# Side-chain swaps in a minibinder against a putative pterin-4-alpha-carbinolamine dehydratase

The target is a putative pterin-4-alpha-carbinolamine dehydratase from Actinomycetes, possibly a single domain of the protein.

Target sequence: MSILEQEEIQRRLAALPEWSTDGESLIREYSAADFPAAIALVDRVAVVAEEVGHHPDIDVRWRTVTFRLSTHSAGGITEADVEMAGRVEGVIGAA

Starting minibinder: SVKERAEEALKEAKKAGFDEAYMLESDEGIYPVFLKKLKDEEEAKKTKENAPLPKYAKKIAINRMKDKNGNYYYNVFIAGFKDD

Predicted starting complex, target first:
């Protein structure tokens, strides 16, 4: 799976307006209503990540969850990261 | 159509002084209208706050990106055009 160039990442992130990149990962920060809601979100994303076989790095600080997606074996951001970002965003929207 | 709404917004953006504005097509039939590319985060936030939100669009958004030299830049764009 090939690393996406910056221009392609821009195109793909236009469909995911809540997502950003630091050049190495796709990043989504979300503040839930409270800590239990943040943990529930993590649990739902975990189910999807396991089904897909592609897992974000997850940071939880109180009620704020940060998802980071990259493809370590490729050394960058790939199609798999964009696809999983879409799945994560869908889980967030359903919450 | 969603595309026609985005094209209208593009024309209005250029009238409003966003001379380099452009529309992208995505594989999902989404037509974001990019307003400005900026190196300064605070300027991008001001551009977002000051840009008029078209009637048929969901939001003005900012994507933070990194160029080939490792410097961040910010795309301010209109997202979420609807045809209803």
């Amino acid at each position: 799976m090939s690393i996406l160039e910056q221009e392609e990442i821009q195109r793909r992130l236009a469909a995911l307006p809540e997502w950003s990149t630091d050049g190495e990962s796709l990043i989504r920060e979300y503040s839930a209503a409270d800590f239990p809601a943040a943990i529930a979100l993590v649990d739902r994303v975990a189910v999807v990540a396991e089904e897909v076989g592609h897992h974000p790095d997850i940071d939880v600080r109180w009620r704020t969850v940060t998802f980071r997606l990259s493809t370590h074996s490729a050394g960058g951001i790939t199609e798999a990261d964009v696809e999983m970002a879409g799945r994560v965003e869908g889980v967030i929207g359903a919450a | 159509s969603v595309k026609e709404r985005a094209e209208e917004a593009l024309k209005e953006a250029k009238k409003a002084g966003f001379d380099e504005a452009y529309m992208l097509e995505s594989d999902e039939g989404i037509y974001p209208v990019f307003l400005k590319k900026l190196k300064d985060e605070e300027e991008a936030k001001k551009t977002k706050e000051n840009a008029p939100l078209p009637k048929y669009a969901k939001k003005i958004a900012i994507n933070r990106m990194k160029d080939k030299n490792g410097n961040y830049y910010y795309n301010v764009f209109i997202a979420g055009f609807k045809d209803d």

Every structure and binding outcome described here is a computer prediction, not a laboratory measurement.

## The binder's second and third strands

Trial 1 makes the swap M65S in strand 2 of the binder. The starting design, which serves as the first reference, has no reliable placement on the target, so M65 has no known partners. The variant scores below the reference and is dropped. It too lacks a dependable pose, leaving no contacts to explain why a small, polar serine does less well than a long, nonpolar methionine.

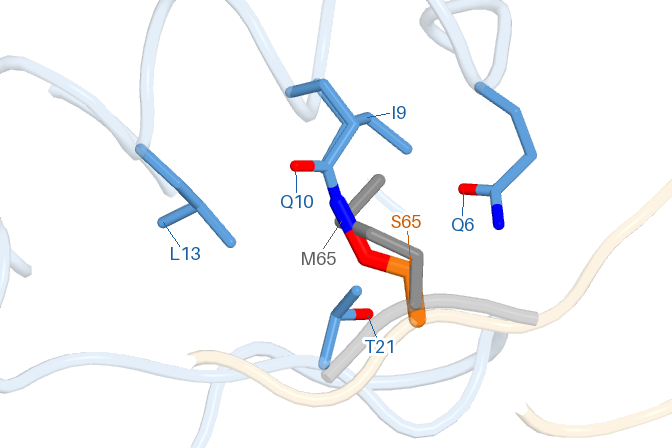
M65S near target Q6, I9, Q10, L13 and T21, with the old side chain in gray, the new one in orange and the target's residues in blue. Dashes in these pictures mark polar contacts in a single prediction; a bond that most other predictions lack is treated as absent in the text.

Trial 2 tries Y73Q in strand 3, where the tyrosine's partners are likewise unknown. This design scores below the reference, so Y73 stays. The complex remains unresolved. Giving up an aromatic ring may cost some packing within the binder, but that is a guess.

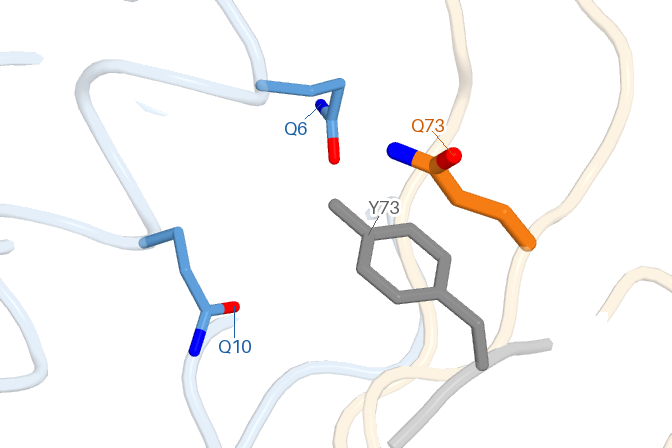
Y73Q, shown with target Q6 and Q10.

Trial 3 returns to strand 2 with I62F, again at a residue with no contacts that can be assigned. The variant scores above the reference and takes its place. A pose now emerges, in which F62 only grazes target P17. So light a touch hardly explains the gain, and the ring may instead help by steadying the binder's strand.

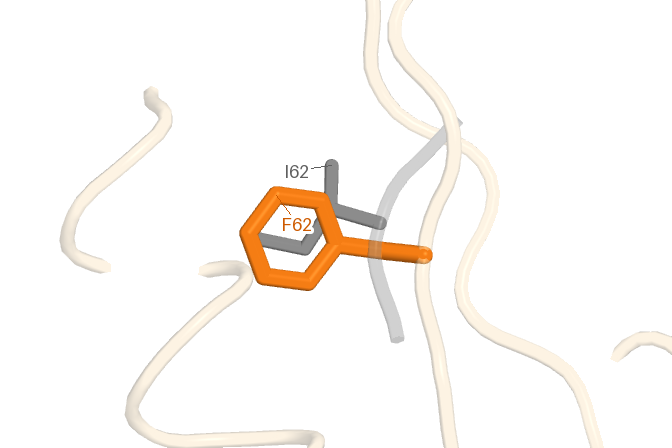
I62F, with no target residue near enough to be drawn.

## The binder's loops around positions 30 and 80

Trial 4 tests G29E at a loop glycine that has no lasting contact with the target. The result scores below the reference, and G29 is kept. The glutamate finds no partner either, while binder N63 stops packing against target L13. Glycine can adopt backbone angles that other residues resist, so replacing it may reshape the loop and shift the binder.

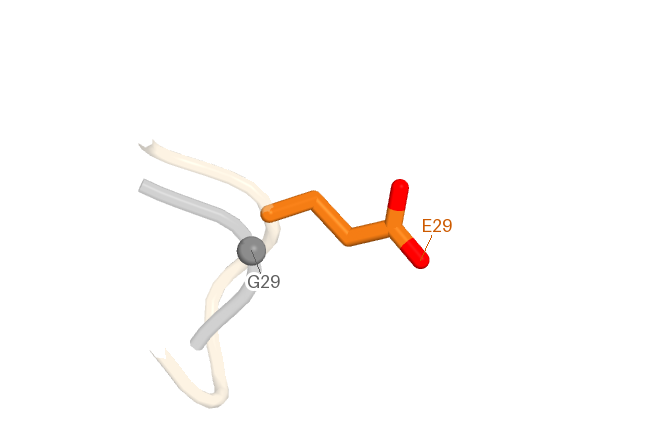
G29E, with the old binder laid onto the new pose and no target residue within drawing range.

Trial 5 combines I30P/F62M/A79G. All three old residues touch the target lightly: I30 at A15, F62 at P17 and A79 at A14. Together the swaps score below the reference, and the set is discarded. The binder no longer has a trustworthy pose, and this trial alone cannot show which swap is responsible.

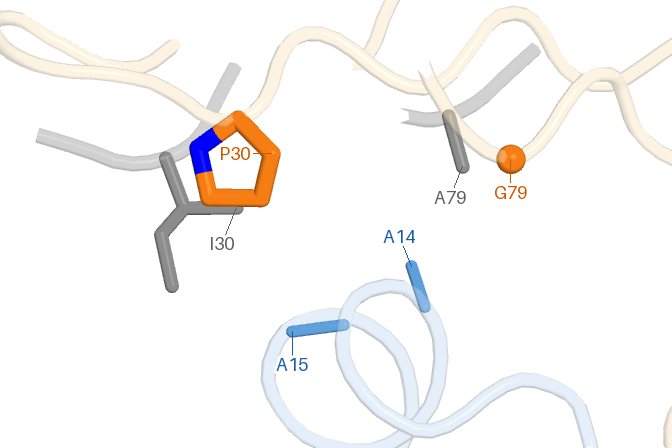
The I30P and A79G swaps of trial 5, with target A14 and A15.

Trial 6 combines I30P/A79G/G80A. As before, I30 brushes target A15 and A79 brushes target A14, while G80 has no regular partner. This set scores above the reference, and all three swaps are carried forward. P30 now lightly meets target R11, G79 still skims A14, and A80 makes no stable contact.

The larger changes are in strand 2. Binder N63 gains a hydrogen bond to the backbone of target L13, and the backbone of binder R64 gains one to target S20. In exchange, N63 gives up its packing on L13 and its bond to the backbone of target P17, and binder K59 stops packing on P17. The altered loops may seat the strand differently. No single swap can take the credit, and because trials 5 and 6 differ at both 62 and 80, either position could separate their outcomes.

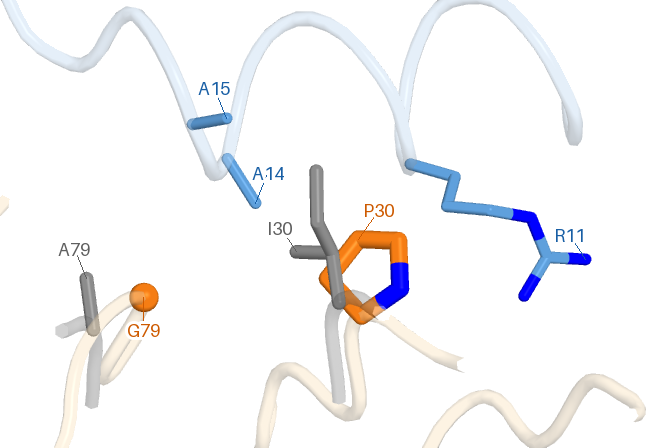
The I30P and A79G swaps of trial 6, with target R11, A14 and A15.

## Strand 2 and the target's segment from I9 to T21

Trial 7 makes A61M, at an alanine that just reaches target P17. The variant scores far below the reference and is set aside. No dependable pose survives. A likely reading is that the strand lies close to the target here, with room for a methyl group but not for a methionine.

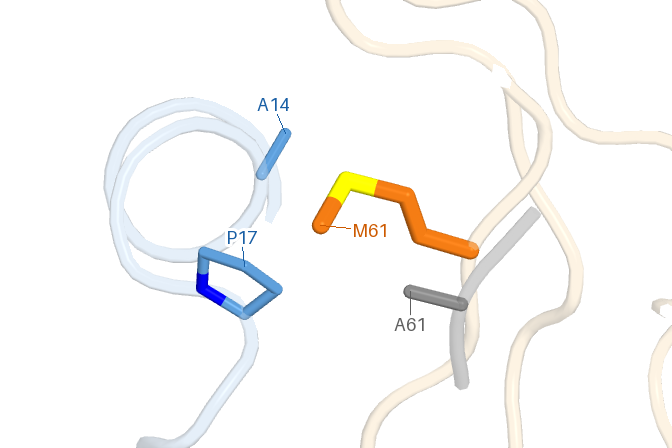
A61M beside target A14 and P17.

Trial 8 tests N63H. The asparagine hydrogen-bonds to the backbone of target L13 and W19 and packs against target S20. With histidine, the design scores far below the reference, so N63 remains. The placement of the binder becomes uncertain. Asparagine's compact amide can both donate and accept hydrogen bonds, which suits exposed backbone where a helix gives way to a loop. Histidine can form such bonds too, but its bulkier ring probably cannot match the geometry.

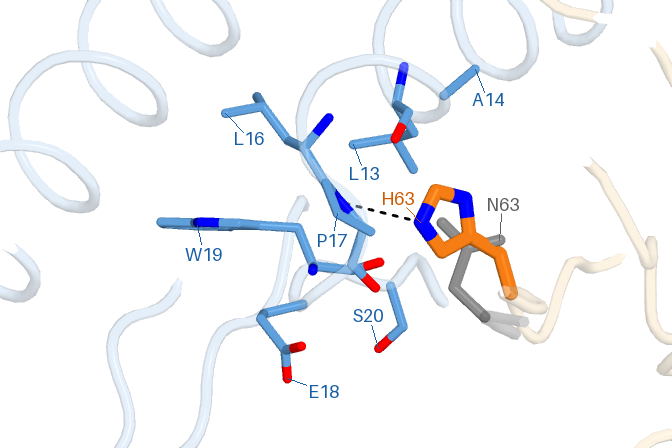
N63H among target L13, A14, L16, P17, E18, W19 and S20.

Trial 9 tries F62Y, adding a hydroxyl to the ring that grazes target P17. It scores about level with the reference, which keeps F62. Tyrosine makes the same faint contact, suggesting that the hydroxyl neither finds a useful partner nor gets in the way.

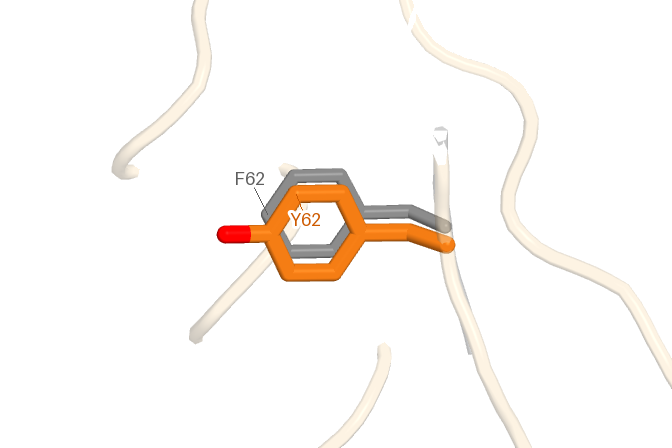
F62Y, with no target residue close enough to appear.

Trial 10 makes M65K. In the current reference, M65 packs against target I9, Q10 and T21. The lysine variant scores far below the reference and is not kept. Its pose cannot be trusted. Lysine is similarly long and flexible, but it would bring a charge to a patch where methionine offers a nonpolar surface, and shielding that charge from water is probably costly.

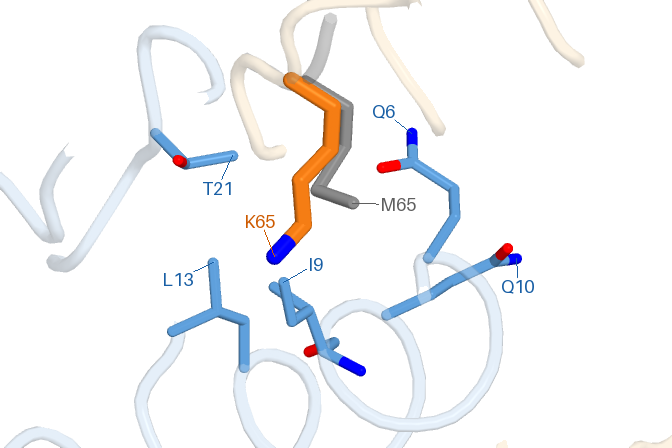
M65K with target Q6, I9, Q10, L13 and T21, the variant laid onto the earlier design's pose.

Trial 11 tries M65T, replacing the same methionine that rests on target I9, Q10 and T21. This also scores far below the reference, and M65 stays. Again there is no reliable pose. Threonine is uncharged and well suited to strands, but it is short and polar. Taken together, the serine, lysine and threonine variants suggest that this position needs both reach and nonpolar character.

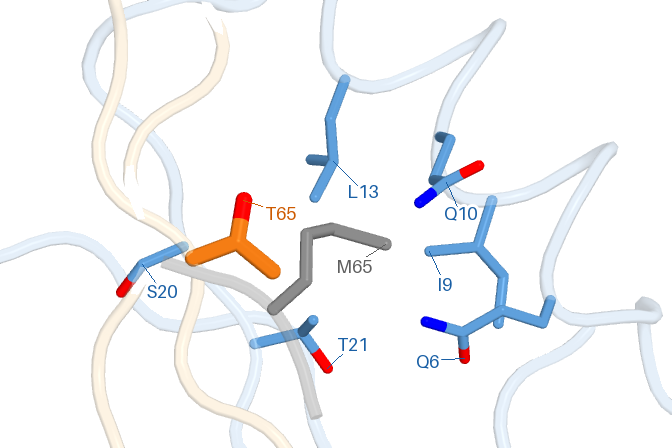
M65T with target Q6, I9, Q10, L13, S20 and T21.

## Binder helix 1 and the loop facing target R11

Trial 12 makes A16L in helix 1, at an alanine with no persistent target contact. The design scores above the reference and becomes the new one. The leucine does not engage the target either, but contacts shift elsewhere. The backbone of binder P30 gains a hydrogen bond to target R11, and binder N63 recovers both its packing on target L13 and its bond to the backbone of target P17. Meanwhile, binder R64 loses its backbone bond to target S20, and binder K66 loses a bond to the backbone of target D22 and its packing on target G23. The larger side chain may fill space within the binder and so adjust how the binding face is presented.

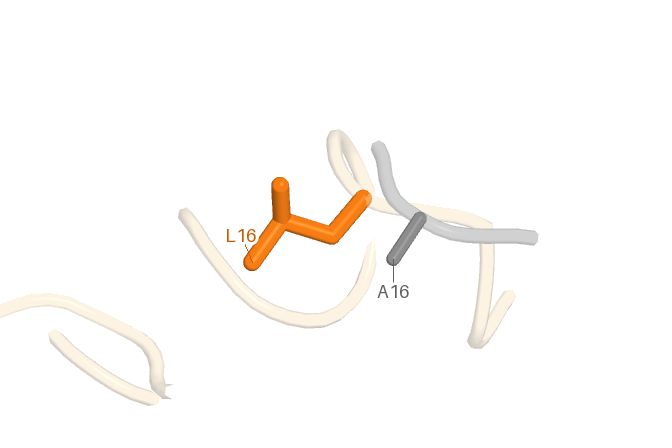
A16L, with no target residue nearby to draw.

Trial 13 tests L24I, at a loop residue that packs against target E7, Q10 and R11. Isoleucine scores above the reference and is carried forward. It keeps the same three partners, whose side chains have nonpolar stretches that a hydrocarbon can rest on. The new contacts come from binder P30, which now packs against target R11, R12 and A15. Isoleucine branches closer to the backbone than leucine does, and may hold the loop in a shape that brings the proline onto the target's helix.

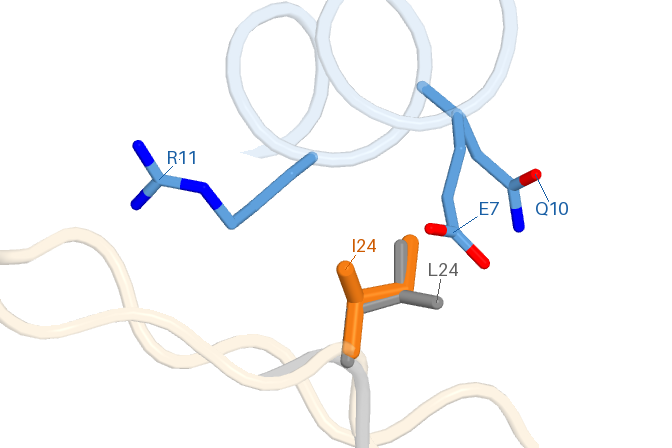
L24I against target E7, Q10 and R11.

## Positions near target A14 and P17, and binder helix 2

Trial 14 makes F62M on its own, replacing the ring that lightly touches target P17. The variant scores below the reference, so F62 is retained. Methionine makes the same slight contact. Elsewhere, binder F34 gains packing on target A14 and binder K66 regains its contacts with target D22 and G23, but N63 loses its bond to the backbone of target L13 and M65 stops packing on target Q6.

With phenylalanine and tyrosine about equal, and isoleucine and methionine each behind phenylalanine, position 62 seems to favor an aromatic ring that supports the strand. F62M may therefore have contributed to the outcome of trial 5.

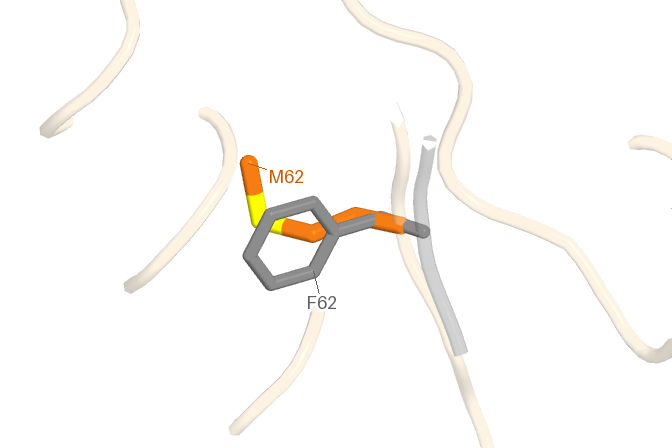
F62M, with no target residue close enough to be shown.

Trial 15 combines I24L/A51V/F77A. I24 packs on target E7, Q10 and R11, A51 has no regular target contact, and F77 in strand 3 packs on target A14 and P17. The trio scores far below the reference, and none of it is adopted. L24 keeps the same partners and V51 has none, while A77 retains only a faint touch on A14. Binder F34 and A61 gain packing on target A14, as does binder K59 on target P17, but P30 loses its packing on target R11 and M65 its packing on target Q6.

Removing a broad ring from the nonpolar A14 and P17 surface is a plausible cause. However, the set also undoes the favorable swap of trial 13, and A51V is never tested alone, so the drop cannot be assigned to F77A.

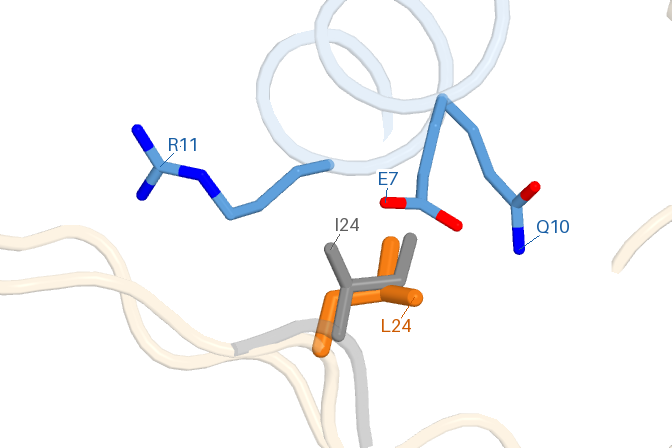
The I24L swap of trial 15, with target E7, Q10 and R11.

Trial 16 tries T47F in helix 2, where the threonine makes no sustained contact with the target. This design scores below the reference, and T47 stays. The phenylalanine finds no target partner. Binder N63 gains a hydrogen bond to the backbone of target L16, while M65 again loses its packing on target Q6. The bulky ring may disturb the binder's own packing, though the contacts do not settle the matter.

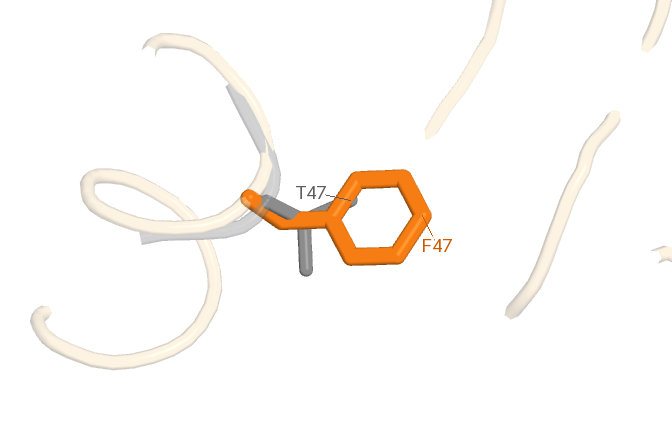
T47F, with no target residue in drawing range.

Trial 17 makes G79I, at the loop glycine that skims target A14. It scores below the reference, which keeps G79. Isoleucine does pack against target A14 and A15, so the added contact does not explain the result. A branched side chain may strain the loop or hold the binder away from its preferred seat.

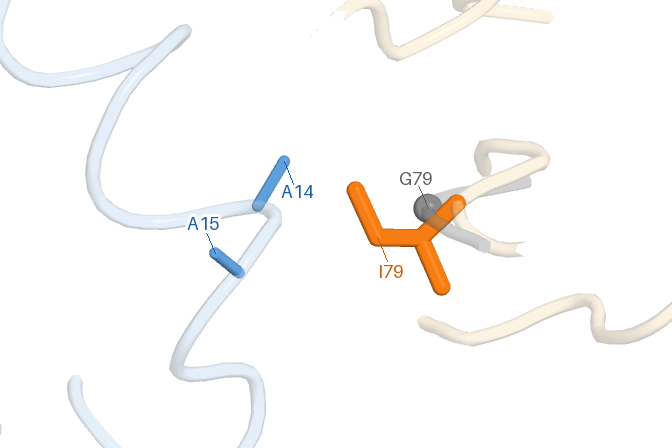
G79I next to target A14 and A15.

## The resulting complex

The best design overall is the reference from trial 13, carrying A16L/L24I/I30P/I62F/A79G/G80A. It scores far above the starting design, and its interface is predicted with confidence.

Final minibinder: SVKERAEEALKEAKKLGFDEAYMIESDEGPYPVFLKKLKDEEEAKKTKENAPLPKYAKKIAFNRMKDKNGNYYYNVFIGAFKDD

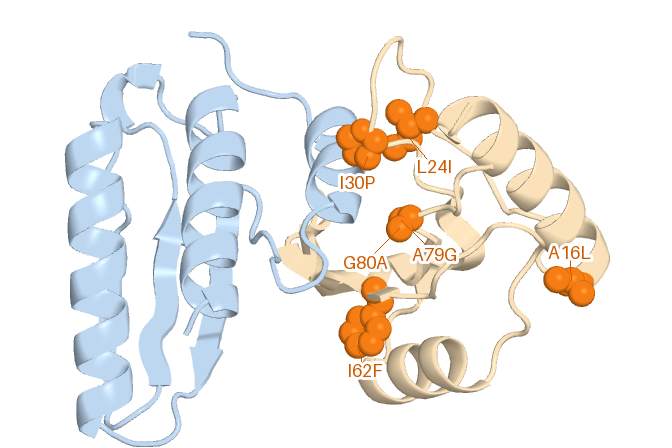
The whole final complex, with the target in pale blue, the binder in pale orange and the side chains that differ from the start as orange spheres.

## What this target wants from a binder

The predictions favor a binder that covers the target's helix from Q6 to A15 and the following loop as far as D22. Along that loop, binder strand 2 supplies the main anchors. Position 63 favors asparagine, which hydrogen-bonds to the backbone of target L13, P17 and W19. Position 65 favors a long, nonpolar methionine, lying against target Q6, Q10 and T21. Between them, binder R64 forms a backbone-to-backbone bond with target T21.

On the helix, target R11 is hydrogen-bonded by binder S26 and by the backbone of binder E28, G29 and P30. Isoleucine is preferred to leucine at 24, and glycine to glutamate at 29. Target Q10 takes a hydrogen bond from binder Y22 and packing from binder I24, F34, M65 and N75. Binder P32 and F77 cover target A14, with F77 also reaching target P17, although their individual importance is untested.

Residues with little or no target contact matter as well: the predictions favor an aromatic ring at binder position 62 and leucine over alanine at 16. They argue against extra bulk at 47, 61 and 79, histidine at 63, and short polar or charged side chains at 65. Added contacts alone do not improve predicted binding here, and the favored designs are those that keep N63 and M65 seated while the loop around P30 closes onto target R11.